The binder covered a mostly helical surface of a bacterial death-on-curing family toxin, from a type II toxin-antitoxin system. Nonpolar side chains lined this surface, with charged residues around them. Every structure and outcome here was computed, and no claim about binding was tested by experiment.

Target sequence: MNAEQPEFLFREILDVLQERSLHLFGGLRGVRDDGLIHSALASAENALFYGGGDLFDVAAAYAFHLAQAQAFFDGNKRTAVAAMLVFLEGNGVHVSNTHDDAIYDAIIAFAERRMGKAELAAFLRQSAGQM

Starting binder: SKLAASLEKVDAAHAEYQAYLAEVEAGGGIPDEEQKKEIEELEKKLFMTMVHYEMPLVKAILKGLN

The binder's second helix made most of the contacts, laying F47, V51 and M55 against a stretch that included target V81, A82, L85 and V86. Each new design was made from the best so far, the incumbent, and compared with it.

## Design 1

M50W/H52K/K63R increased predicted affinity and became the incumbent. Binder M50 had touched only target L24, whereas the broad tryptophan ring also reached R20, S21 and A82. Binder K52 lost the histidine's hydrogen bond to target D100, and R63 only grazed target E7, where lysine had formed a salt bridge. Wider packing may have offset these losses, but the edits were made together.

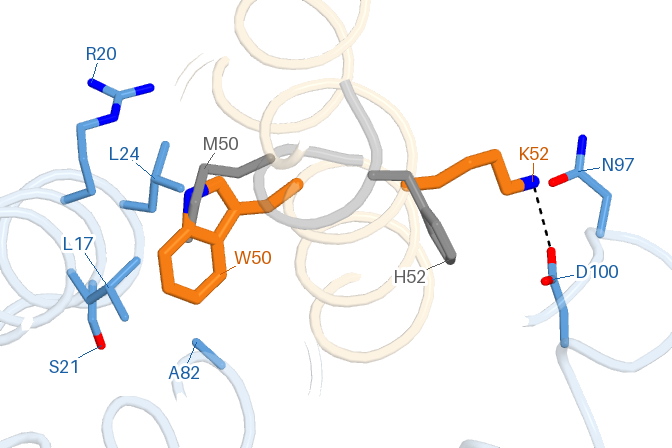
M50W and H52K near target R20, L24, N97 and D100, with old side chains gray, new ones orange and target residues blue. Dashes in these pictures mark polar contacts in a single prediction; only those that persist from model to model count as bonds in the text.

## Design 2

With E43R/K59V/L62I, predicted affinity increased again, and all three edits were kept. Binder V59 settled against target E89 and G90, which the lysine had only brushed, while I62 added target I13 to its F10 contact. Binder R63 now formed a salt bridge with target E7. These gains plausibly outweighed placing binder R43 near the like-charged target R78.

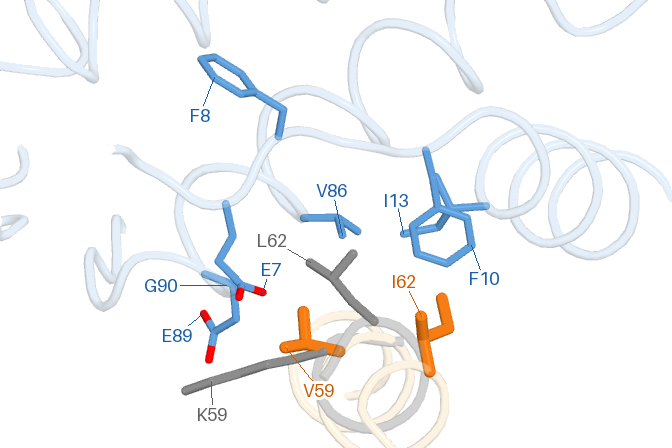
L62I and K59V beside target F10, I13, E89 and G90.

## Design 3

L46M alone decreased predicted affinity sharply. The methionine met target L24 and F25 just as leucine had, and binder H14 lost its packing on target H23. So small a change in contacts hardly explained the result, although branched leucine may have fitted better than flexible methionine.

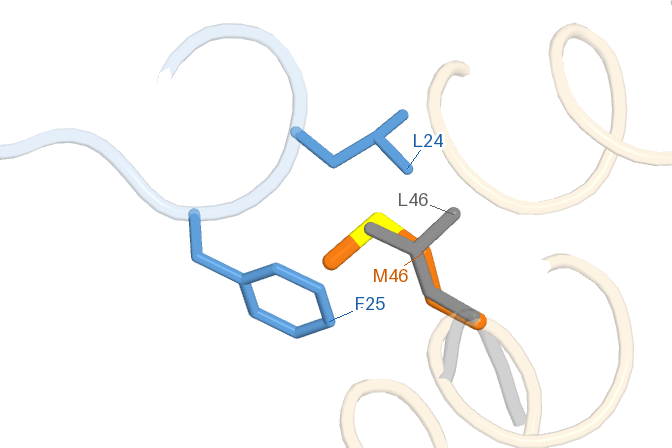
L46M against target L24 and F25.

## Design 4

Predicted affinity decreased with M48K/M55S/P56V. Binder K48 gained a salt bridge to target D101 but gave up methionine's packing on I103 and Y104. Binder S55 left target L17, A82 and V86 for E89, which position 56 no longer touched. The new charge pair apparently failed to repay the lost nonpolar contact.

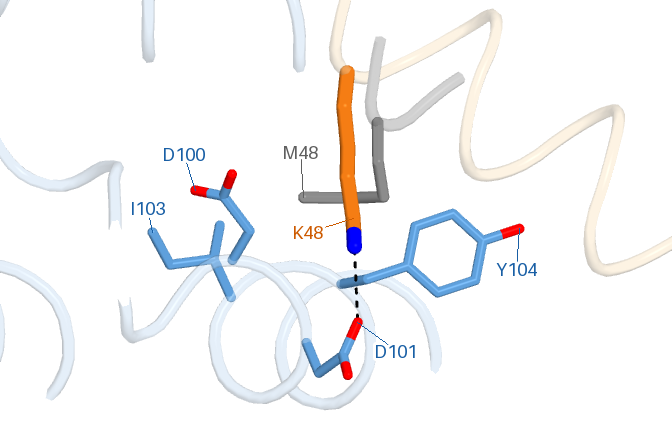
M48K among target D100, D101, I103 and Y104.

## Design 5

The reversion W50M left predicted affinity about the same, and the incumbent stayed. Methionine kept only target L24, while binder F47 regained target A82 and binder R43 packed on target F25. Neighbors may have compensated, and the tryptophan seemed dispensable here despite its reach.

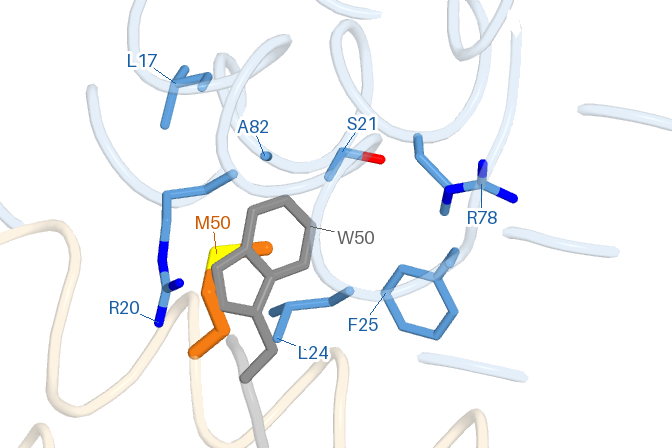
W50M near target R20, S21, L24 and A82.

## Design 6

E40K/W50P/P56I brought a large decrease in predicted affinity. No reliable complex was modelled, so the new contacts were unknown. Proline lacks the backbone hydrogen that a helix needs, and at binder position 50 it may have distorted the binding helix, though the other edits could have contributed.

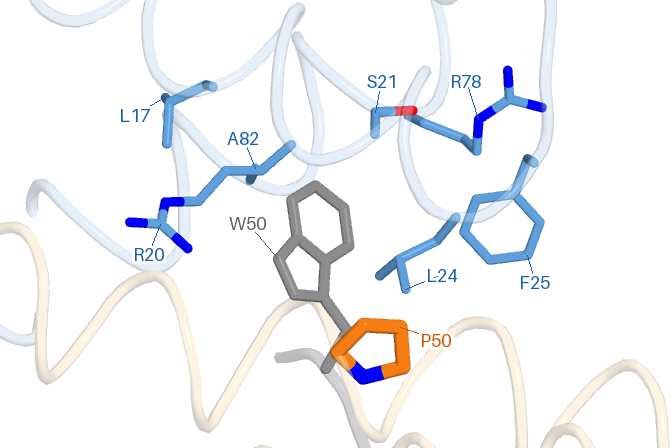
W50P with target R20, S21, L24 and A82.

## Design 7

The single edit Y53D increased predicted affinity greatly, giving a new incumbent. Neither tyrosine nor aspartate held a steady contact with the target. Elsewhere, binder F47 gained target A82 and L85 while losing I107, and binder H14 moved its hydrogen bond from the backbone of target H23 to that of L24. The benefit was presumably indirect, and the contacts did not reveal its cause.

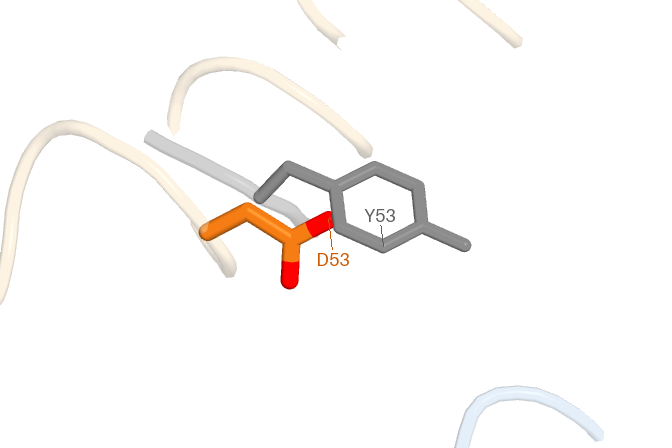
Y53D, with no target residue close enough to be drawn.

## Design 8

Predicted affinity held steady with L7R/M55G/L65N, which was not retained. Binder G55 lost target L17 and scarcely reached V86. Binder R7 sat near the like-charged target R20, which gained a salt bridge from binder D11, and position 65 stayed out of contact. Either M55 mattered little or the new bridge masked its loss.

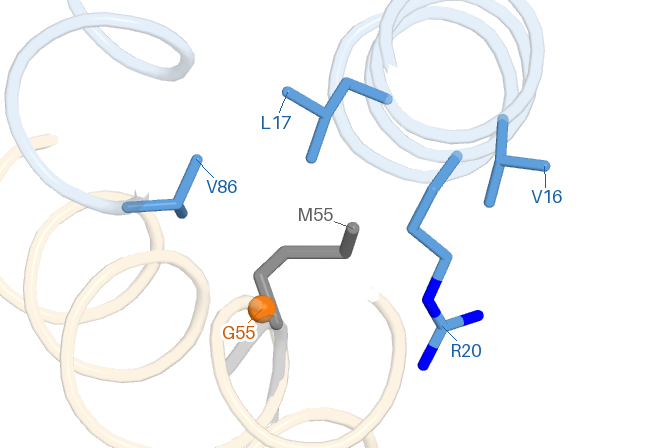
M55G facing target L17 and V86.

## Design 9

D32T/E34A/L65N made no appreciable difference to predicted affinity, and the incumbent stood. None of these binder positions, one in the loop and two in the second helix, engaged the target before or after, which probably explained their tolerance.

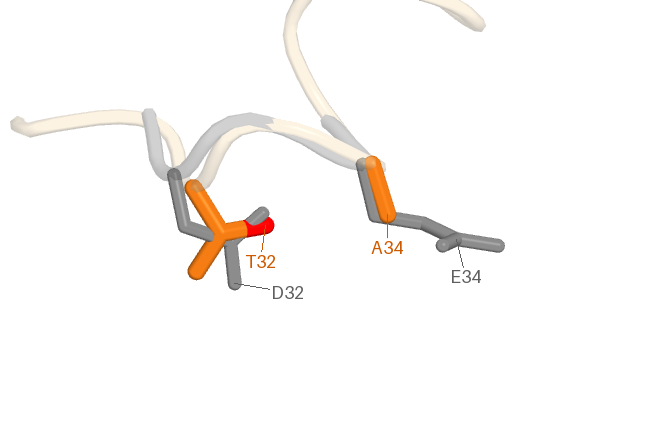
D32T and E34A, with no target residue near enough to show.

## Design 10

For L46W/F47R/N66W, predicted affinity decreased steeply, and no dependable binding arrangement emerged. Binder F47 had nestled among target F25, R78, V81, A82, L85 and Y104. Arginine would bring a charge into that largely nonpolar pocket, next to another arginine, while binder W46 might crowd target L24 and F25. The terminal N66 had touched target F10. No edit could be blamed alone.

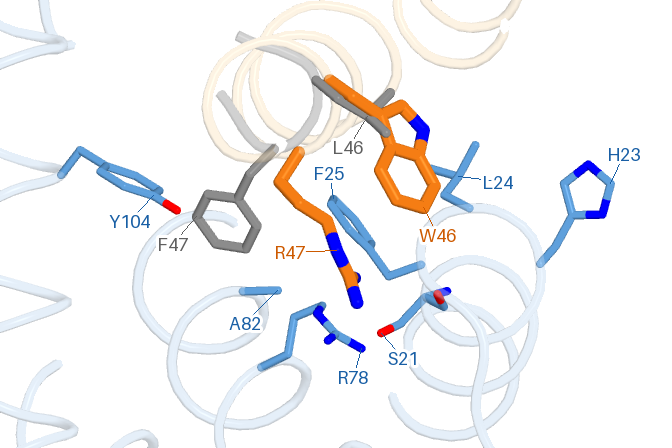
F47R and L46W, overlaid on the incumbent's pose, near target L24, F25, R78 and A82.

## Design 11

A large decrease in predicted affinity followed W50F/I62F/R63S. Binder F50 retained only target R20 and L24, and F62 kept target F10 but lost I13 and V16. Binder S63 lost arginine's salt bridge to target E7 and its hydrogen bonds to the E7 and F8 backbone. Since methionine had been tolerated at 50, the losses at 62 and 63 were the likelier causes.

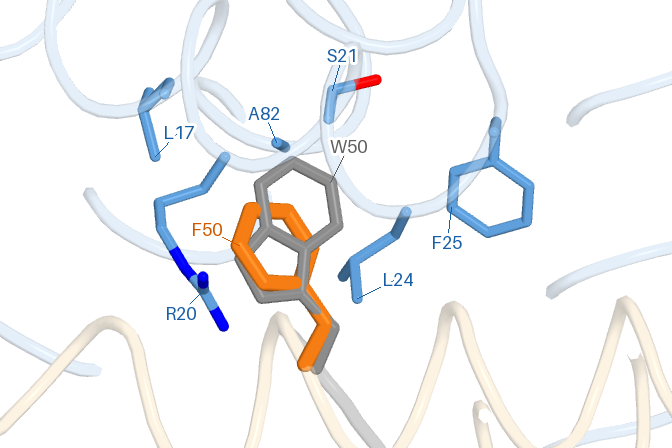
W50F beside target L17, R20, S21 and L24.

## Design 12

E40P/R43E/I62G decreased predicted affinity. Binder P40 lost a hydrogen bond to target Y104, and E43 only skimmed target F25. With no side chain, binder G62 all but abandoned the nonpolar patch of target F10, I13 and V16. Proline and glycine may also have weakened the helix.

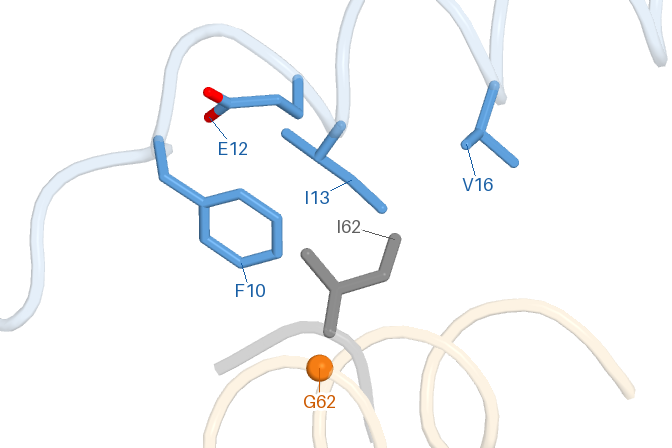
I62G opposite target F10, I13 and V16.

## Design 13

Predicted affinity decreased markedly with L7P/M48L/R63K. Binder P7 lost a marginal contact with target R20, L48 lost target I103, and F47 slipped off target R78, A82 and L85. Binder K63 kept the positive charge but made no lasting contact, suggesting that arginine's reach and hydrogen-bonding head mattered in this pose.

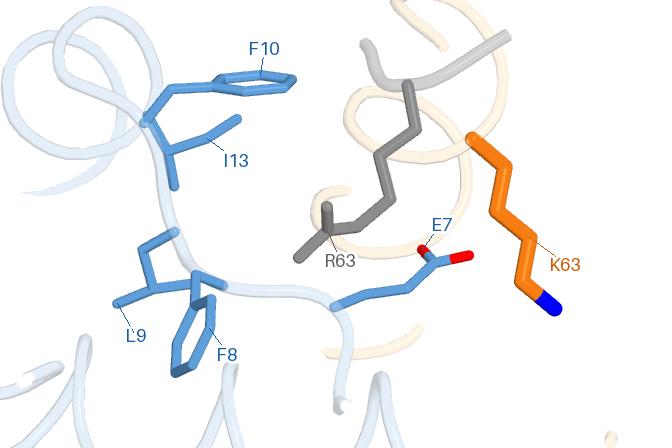
R63K near target E7 and F8.

## Design 14

M48E/P56V/R63F also caused a large decrease in predicted affinity, leaving no trustworthy model of the complex. Glutamate at binder position 48 would face the acidic target D100 and D101, and phenylalanine at 63 could not pair with target E7. Both were plausible causes, inseparable from replacing binder P56, which had rested on target E89.

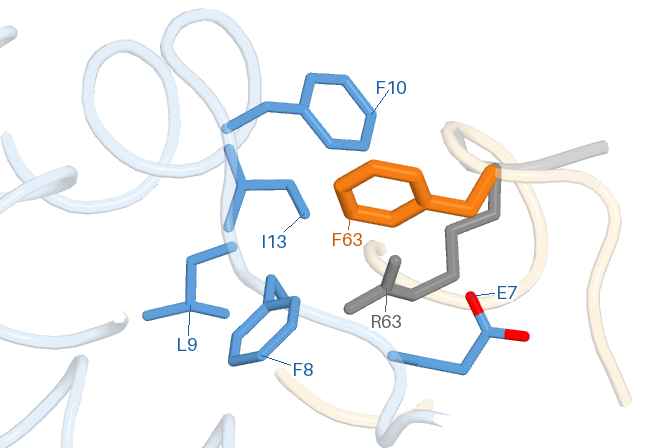
R63F, superimposed on the incumbent's pose, near target E7 and F8.

## Design 15

On its own, L65N left predicted affinity essentially unchanged and was not adopted. Neither side chain engaged the target, consistent with the neutral results of the earlier designs carrying this edit.

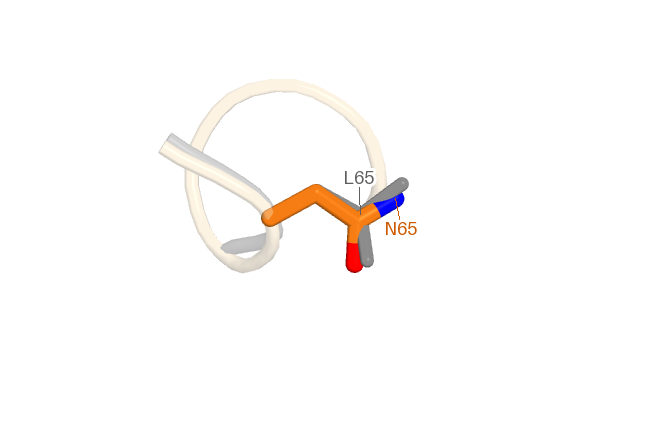
L65N, with no target residue within drawing distance.

## Design 16

With R43Y/M48K/M55V, predicted affinity decreased substantially. The binder shifted, its Y43 hydrogen-bonding to target R78 and its V55 trading target L17 for L85 and E89. Binder K48 again exchanged target I103 and Y104 for a salt bridge to D101. Binder L46 lost target L24 and F47 lost target F25, so the new contacts seemed to come at the expense of central packing.

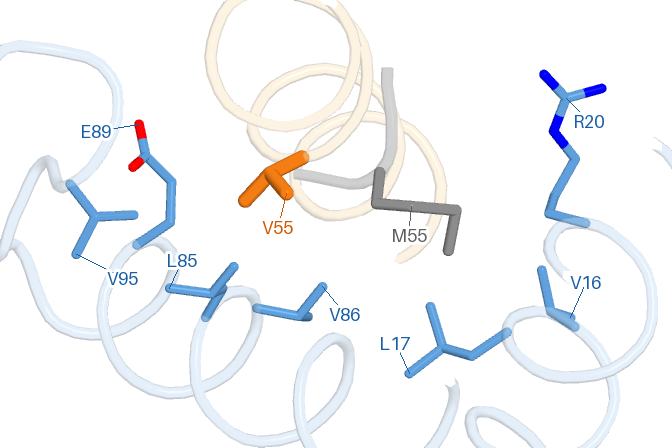
M55V among target L17, L85, V86 and E89.

## What the target favored

Design 7 was the best overall. It carried E43R/M50W/H52K/Y53D/K59V/L62I/K63R, with a confidently modelled interface and a predicted affinity far above that of the starting binder.

Final binder: SKLAASLEKVDAAHAEYQAYLAEVEAGGGIPDEEQKKEIEELRKKLFMTWVKDEMPLVVAIIRGLN

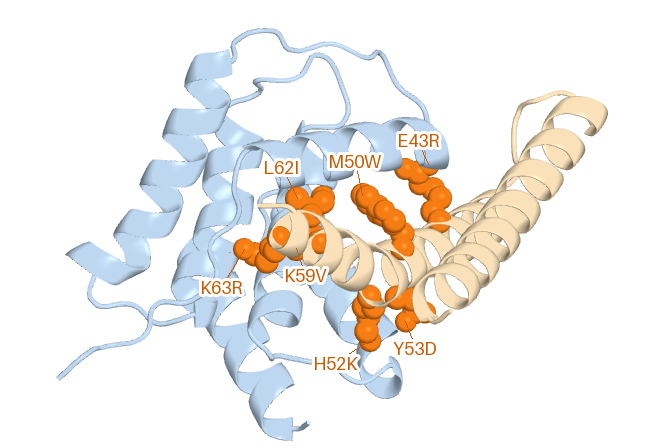
The whole final complex, with the target pale blue, the binder pale orange and side chains that differ from the start as orange spheres.

The predictions favored a nonpolar center on the binder's second helix: leucine at 46 against target L24 and F25, phenylalanine at 47 in the adjoining pocket, and methionine at 48 on target I103 and Y104. Farther along, they favored branched I62 on target F10, I13 and V16, and R63 paired with target E7. Aspartate clearly beat tyrosine at 53, without steady target contact. Of these preferences, only those at 46 and 53 rested on single edits.

Binder position 50 accepted tryptophan or methionine, 65 was tolerant, and 55 accepted glycine in one combination. The predictions argued against methionine at 46 and, less certainly, against charges at 47 or 48, new prolines within the helices, and replacing I62 or R63.